# Tuning a helical minibinder against Bacteroides ferritin

The target is ferritin from Bacteroides sp.

Target sequence: MLQKKVEDILNVQVDKEGYSSHLYLSMATWAENQGLGGIAEWLYLQAEEERMHMLKLIRYITERDGQAKIITVKEPPAEFGSAGEIFEKVFEHERFISASINEIVQVCIEENDHTTHSWIQWFVTEQIEEEASVKSIIDRLKLAGDHLYMFDRDILGMRSGGGEAPAE

Starting binder: SSEEERELMEYLLKVRAYYRRMIEEYKRELARAPPGSYHAQFLEARARILRRELAQVEEDIRELRREMQ

A model of the two together, with the target as the first chain:
């Protein structure tokens, strides 16, 4: 059974991950309206990754005999200025999520929850990967300069090259 | 078009050169970072991602060269 403080902060994280999914979905639709199909697809895929993170938290809370709380998701912004602004916002948001994960680690230490402390390390590692990946995208976008559509074609290929084979 | 292919090649070559440089820079920075620190873990993740992406960029360059004859 989870200590109340641990259960509460995990439920806060469920909401934050759900919002991350909605935020990236909003960005994806904006990118699509701008004719940036590769960037849009990257963001759609990222929205799904954040949804999977939310579900991972929900399942853990339930496994530990806690109650997952599914609440109203805050409406994300609908307007973004440019592809560059989108990825700067993505980076800022991922750093915000990383700080939230570190707060969970601290609460686990304070509450002597060794099981949750061990379990949350997957998210610590995941956030390092997320920040590093977004940094790579920002760097590529800068290298593309005036050739945004070359970056747009390129970014789609980046994700497909790193994944598992879809063969079934 | 052949102009679009040349522009794409120039972009890919810039990315390759940047990735090669950054991988070496991250290796040097990692050697100086406290082991297990967040900074070290970030540098390790960056280098791994760049190596994977570099491999893809090099394949993309080979494919584009074949298409350009």
């Amino acid at each position: 059974m989870l200590q109340k403080k641990v259960e509460d902060i995990l439920n806060v994280q469920v909401d934050k991950e759900g919002y991350s999914s909605h935020l990236y979905l909003s960005m994806a639709t904006w990118a699509e309206n701008q004719g940036l199909g590769g960037i849009a697809e990257w963001l759609y895929l990222q929205a799904e990754e954040e949804r999977m993170h939310m579900l991972k938290l929900i399942r853990y809370i339930t496994e530990r005999d806690g109650q997952a709380k599914i609440i109203t998701v805050k409406e994300p912004p609908a307007e973004f200025g440019s592809a560059g602004e989108i990825f700067e916002k993505v980076f800022e948001h991922e750093r915000f999520i990383s700080a939230s994960i570190n707060e969970i680690v601290q609460v686990c230490i304070e509450e002597n929850d060794h099981t949750t402390h061990s379990w949350i390390q997957w998210f610590v590692t995941e956030q390092i990967e997320e920040e590093a990946s977004v940094k790579s995208i920002i760097d590529r976008l800068k290298l593309a300069g005036d050739h945004l559509y070359m970056f747009d074609r390129d970014i789609l290929g980046m994700r497909s090259g790193g994944g598992e084979a879809p063969a079934e | 078009s052949s102009e679009e292919e040349r522009e794409l090649m120039e972009y890919l070559l810039k990315v390759r050169a940047y990735y090669r440089r950054m991988i070496e820079e991250y290796k040097r920075e990692l050697a100086r970072a406290p082991p297990g620190s967040y900074h070290a873990q970030f540098l390790e993740a960056r280098a791994r991602i760049l190596r994977r992406e570099l491999a893809q960029v090099e394949e993309d360059i080979r494919e584009l060269r074949r298409e350009m004859q």

Every structure here, and every rise or fall in binding, is a computed prediction that no measurement has confirmed.

## The Met150 patch and the region around Ile128

The first variant, Y11L/Q56Y, is expected to be a weaker binder than the starting design. On binder helix 1, Tyr11 packs against target Ala144, Met150 and Asp154 and hydrogen-bonds to Asp154. Leucine keeps Ala144 and Met150 and touches His147, but has no hydroxyl for that bond. On helix 2, Tyr56 finds new contacts at target Gly157 and Glu164 to Pro166, yet the pair still loses ground. The start remains the incumbent, the design to beat.

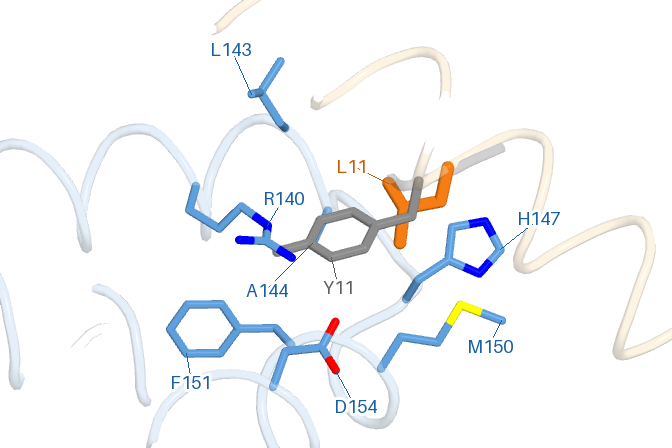
Y11L near target Ala144, Met150 and Asp154, with the old side chain gray, the new one orange and target residues blue. Throughout, dashed lines are the polar contacts of just the one model drawn; only those that persist from model to model count as bonds in the text.

F42Y/V57A, both on helix 2, leaves the score essentially unchanged and is not kept. Tyr42 lies on target Glu131 and Ala132 just as phenylalanine does, and Ala57 gives up only a faint touch on target Arg140.

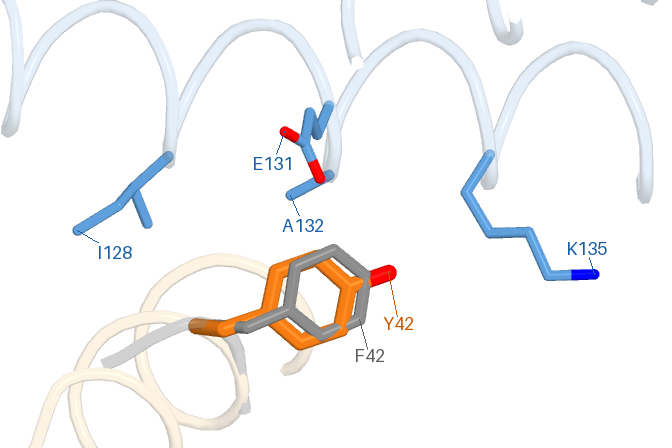
F42Y beside target Glu131 and Ala132.

Y38R is computed to be neutral, so Tyr38 stays. Its ring packs on target Ile128 and its hydroxyl bonds to Glu131, whereas arginine only grazes Val124. Losing those contacts at no clear cost suggests that this end of helix 2 carries little of the load.

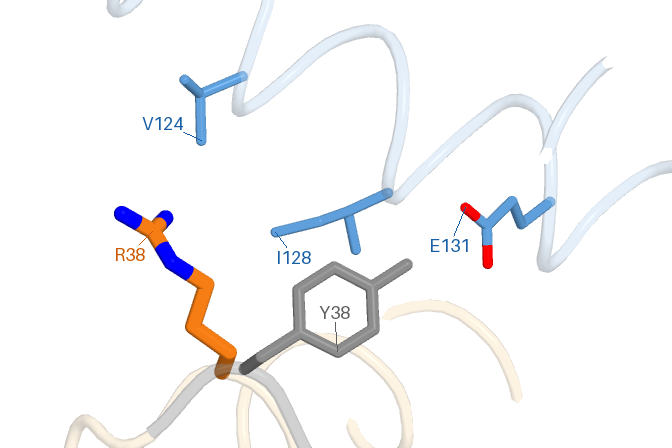
Y38R with target Val124, Ile128 and Glu131.

Y11K/Q41N is far inferior by the score and is dropped. No reliable binding pose emerges, so there are no new contacts to read. Lysine would put a charge on the greasy target Ala144/Met150 patch, and asparagine may be too short to reach target Ile128 as Gln41 does. Either could contribute.

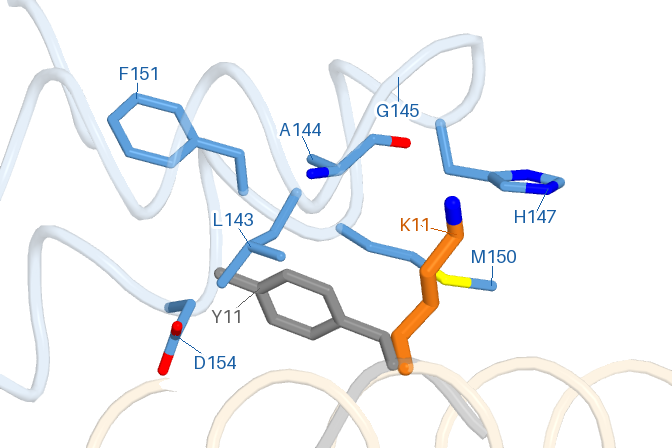
Y11K overlaid on the incumbent's pose, near target Ala144, Met150 and Asp154.

## Helix 1 from Arg140 to Asp154

E7T/L12Y is computed to be favorable and becomes the incumbent. Thr7 keeps the glutamate's contact with target Met150 and adds His147. Where Leu12 hardly reaches target Asp154, Tyr12 packs against it and forms a hydrogen bond. Binder Tyr11 switches its own bond from Asp154 to target Arg140, while binder Tyr19 stops packing on that arginine. Giving each charged residue a tyrosine partner may help, though Thr7 could share the credit.

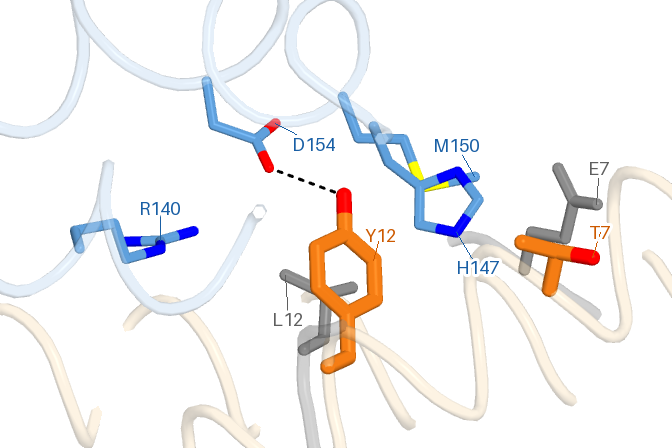
E7T/L12Y with target Arg140, His147, Met150 and Asp154.

With V15A, the design is expected to be a weaker binder, and Val15 is retained. Valine rests against target Arg140, while alanine just brushes Leu143. Alanine generally suits helices well, so the likely cost is the missing packing against the arginine's long side chain.

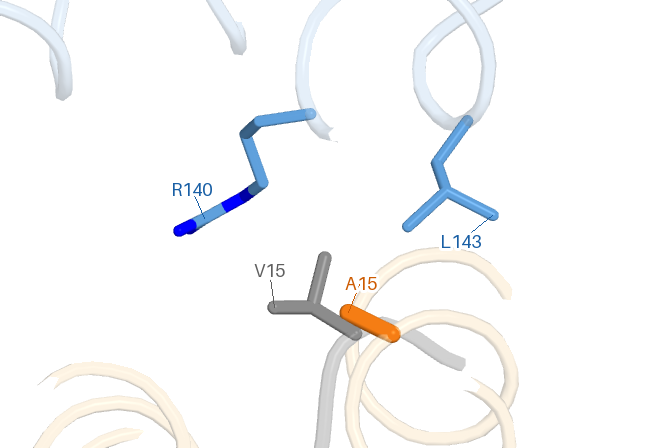
V15A next to target Arg140 and Leu143.

Y11M/K14F is computed to be strongly unfavorable and is discarded. Met11 holds on to target Met150 but loses the tyrosine's packing on Leu143 and Ala144 and its bond to Arg140. Phe14 packs on target Leu143 but cannot donate the hydrogen bond that Lys14 makes to that residue's backbone. Hydrophobic contact alone seems a poor substitute here.

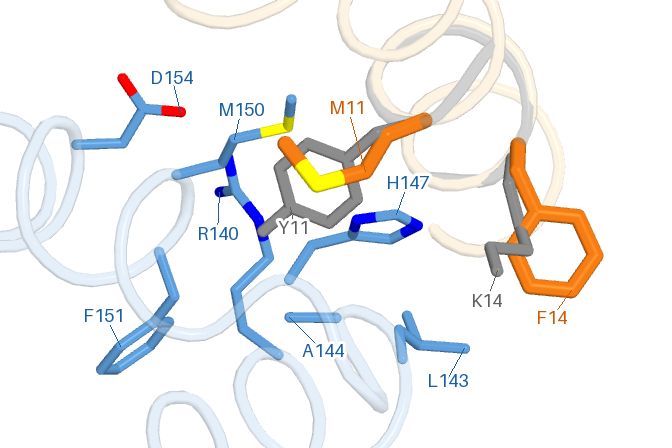
Y11M/K14F around target Arg140, Leu143 and Met150.

## Helix 2 along Lys135, Asp139 and Met158

The score is about level for R46Q/L50S, and the incumbent stands. Gln46 packs on target Ala132 and Lys135 as arginine does. It forfeits the salt bridge to target Asp139 but also removes a positive charge from beside Lys135, and these effects may cancel. Ser50 loses only a marginal touch on target Ser136. Binder Glu53 meanwhile gains a salt bridge to target Arg140, which could also compensate.

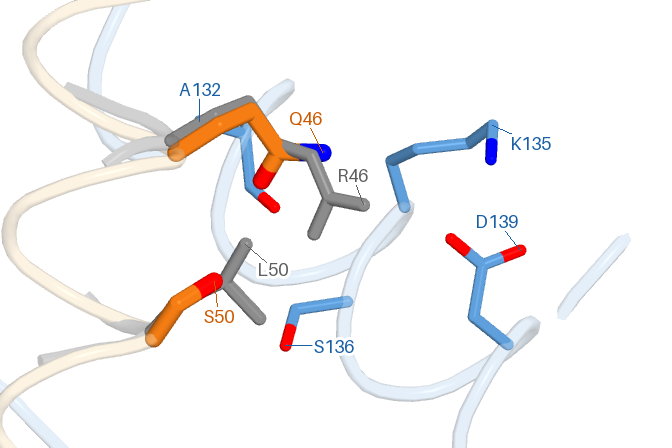
R46Q/L50S facing target Lys135, Ser136 and Asp139.

At the same positions, R46D/L50K is inferior by the score and is set aside. Asp46 pairs with target Lys135 and Lys50 with target Asp139, which looks attractive on paper. However, Lys50 also sits close to the like-charged Lys135, and the short aspartate loses the packing that both arginine and glutamine provide. Exposed salt bridges often yield little, because water already satisfies the charges.

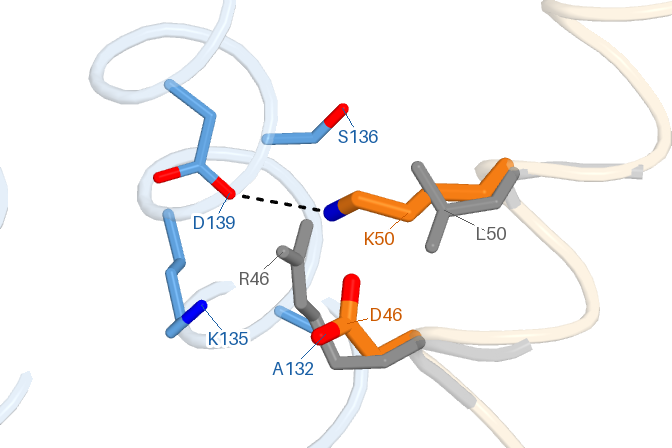
R46D/L50K by target Ala132, Lys135 and Asp139.

E53F is expected to be a stronger binder and takes over as the incumbent. Binder Glu53 bonds to target Ser136 and packs on Met158, while phenylalanine keeps only the packing. Binder Arg46 now bonds to Ser136 and eases away from target Lys135, and binder Arg52 reaches the backbone of target Gly157. A nonpolar side chain probably suits the methionine better, since it need not shed tightly held water to sit there.

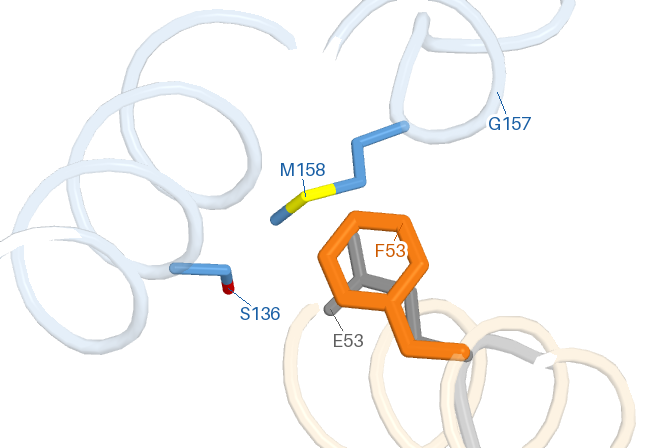
E53F with target Ser136, Gly157 and Met158.

## Around Ile128, Glu129 and Arg140

Q41Y/Q56N is far inferior by the score and goes no further. Tyr41 packs on target Ile128 as glutamine does, and Asn56 turns a light touch on target Gly157 into a hydrogen bond with its backbone. These contacts do not explain the drop.

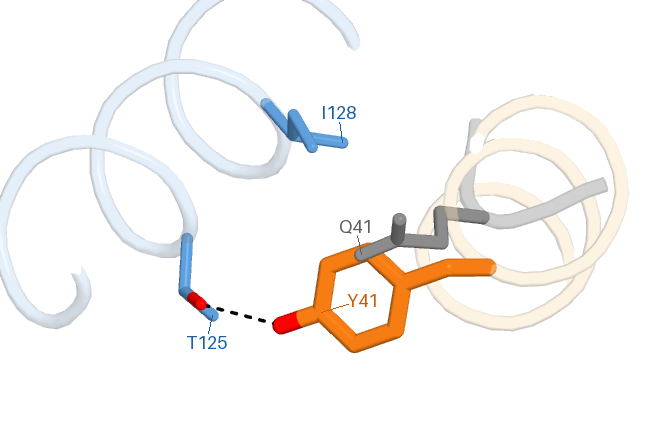
Q41Y near target Thr125 and Ile128.

Y19I/R48M is computed to be highly unfavorable, so neither mutation is adopted. In the incumbent, Tyr19 on helix 1 bonds to target Arg140, and Arg48 on helix 2 forms a salt bridge with target Glu129. Neither nonpolar replacement can make such an interaction, and the variant has no dependable pose. The pair cannot show which loss matters more.

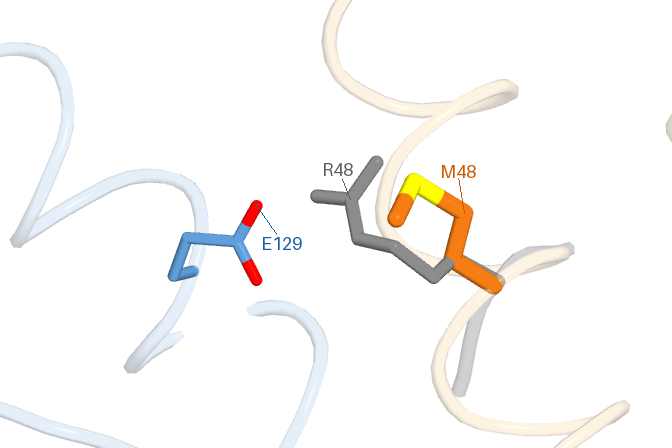
R48M overlaid on the incumbent's pose, beside target Glu129.

R48V/F53Q is expected to be a much weaker binder and is rejected. Val48 makes no lasting contact, so the bridge to target Glu129 disappears. Gln53 still lies on target Met158, but brings a polar group back to it, and binder Arg52 loses its bond to target Gly157. Another large drop without Arg48 hints that its bridge matters, although position 53 could also be responsible.

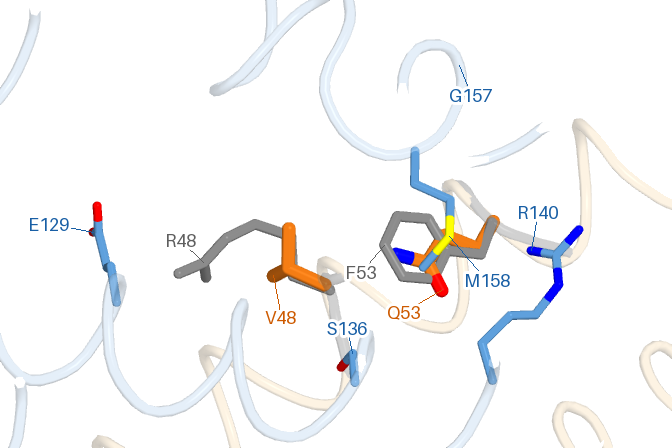
R48V/F53Q with target Glu129, Ser136 and Met158.

## Helix 1 against Leu143 and Asp154

For Y12L/K14R, the computed effect is strongly unfavorable, and the incumbent is kept. Tyr12 bonds to target Arg153 and Asp154 in the incumbent, whereas leucine scarcely meets Asp154. Arg14 only skims target Leu143 and His147, losing the lysine's packing and backbone bond at Leu143. Keeping the charge does not keep the geometry.

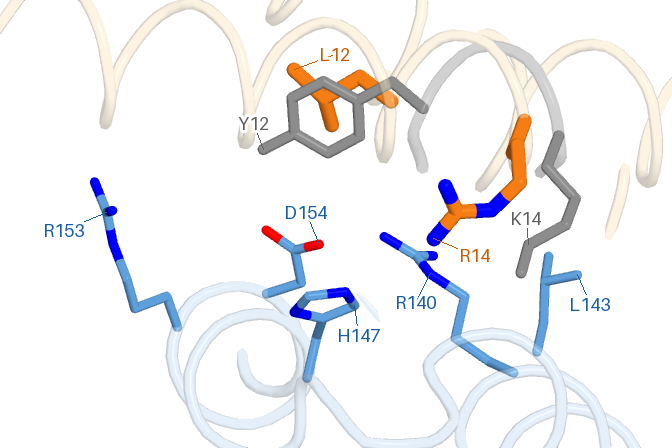
Y12L/K14R near target Leu143, Arg153 and Asp154.

Y11L/Y19Q comes out far inferior by the score and is also dropped. Leu11 packs on target Ala144 and Met150 but misses Leu143, and Gln19 barely reaches target Arg140. That arginine thus loses its hydrogen bonds to both binder tyrosines. Every replacement of Tyr11 so far has fared worse, though always alongside another mutation.

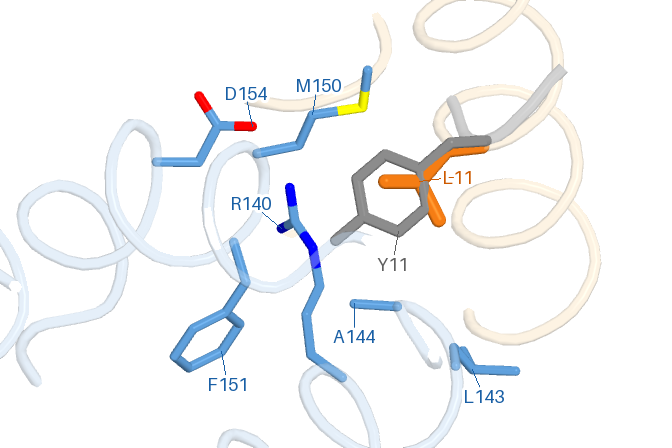
Y11L among target Arg140, Leu143, Ala144 and Met150.

## Helix 2 at Ala132 and Met158

F42Y/F53L is computed to be favorable and is carried forward as the incumbent. Tyr42 stays on target Glu131 and Ala132 but loses Ile128. Leu53 packs on target Met158, and binder Arg52 moves its backbone bond from target Gly157 to Met158. Since F42Y was earlier part of a neutral pair, leucine's fit is the more plausible cause, but no variant isolates it.

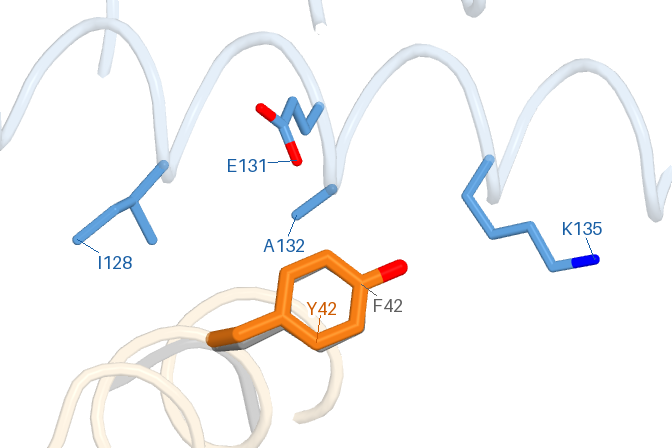
F42Y against target Ile128, Glu131 and Ala132.

L53R is expected to be a far weaker binder, so Leu53 stays. Arginine packs on target Met158 and even bonds to its backbone, but binder Arg52 loses its own bond there, and binder Arg46 loses its bond to target Ser136. The bulky, charged side chain appears to disrupt its neighbors. This fits the glutamate and glutamine results, which also point to a nonpolar preference at position 53.

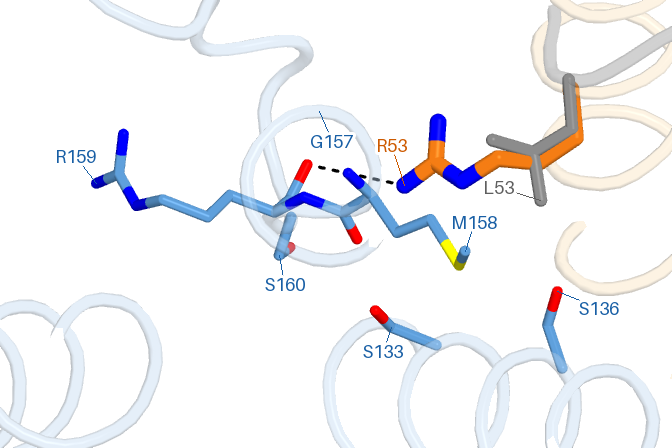
L53R with target Ser136, Met158 and Arg159.

## What this ferritin surface wants

The best design overall carries E7T/L12Y/F42Y/E53L. It is far superior to the start by the score, and its interface is modelled with confidence.

Final binder: SSEEERTLMEYYLKVRAYYRRMIEEYKRELARAPPGSYHAQYLEARARILRRLLAQVEEDIRELRREMQ

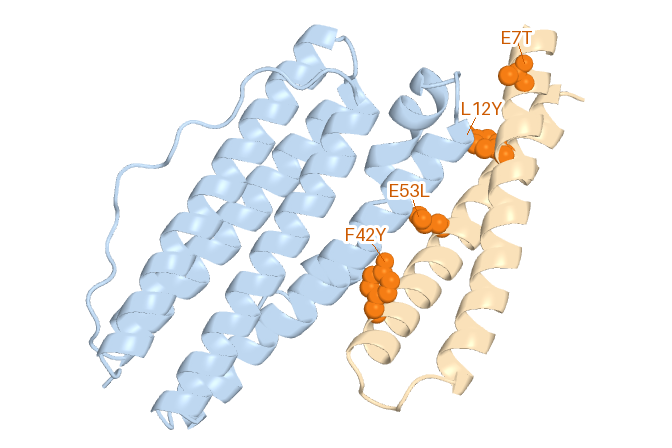
The whole final complex, with the target pale blue, the binder pale orange and side chains that differ from the start as orange spheres.

On binder helix 1, the predictions favor side chains that combine packing with hydrogen bonding. Tyr11 covers target Leu143, Ala144 and Met150 while bonding to Arg140. Tyr12 serves target Asp154, Tyr19 serves Arg140, and Lys14 reaches the Leu143 backbone. Position 15 needs more bulk than alanine offers, and threonine fits at 7. Apart from Val15, these preferences rest on paired mutations.

On binder helix 2, they favor a hydrophobic residue at 53 against target Met158, with leucine in the best design. Arg48 opposite target Glu129 and Gln41 on target Ile128 look worth keeping, again on paired evidence. Position 46 seems to need enough length to pack on target Ala132 and Lys135, as arginine and glutamine do. Positions 38 and 42 appear more tolerant.

The predictions argue against charged or polar side chains at 53, replacing the helix 1 tyrosines at 11, 12 and 19, and trading packing for exposed salt bridges.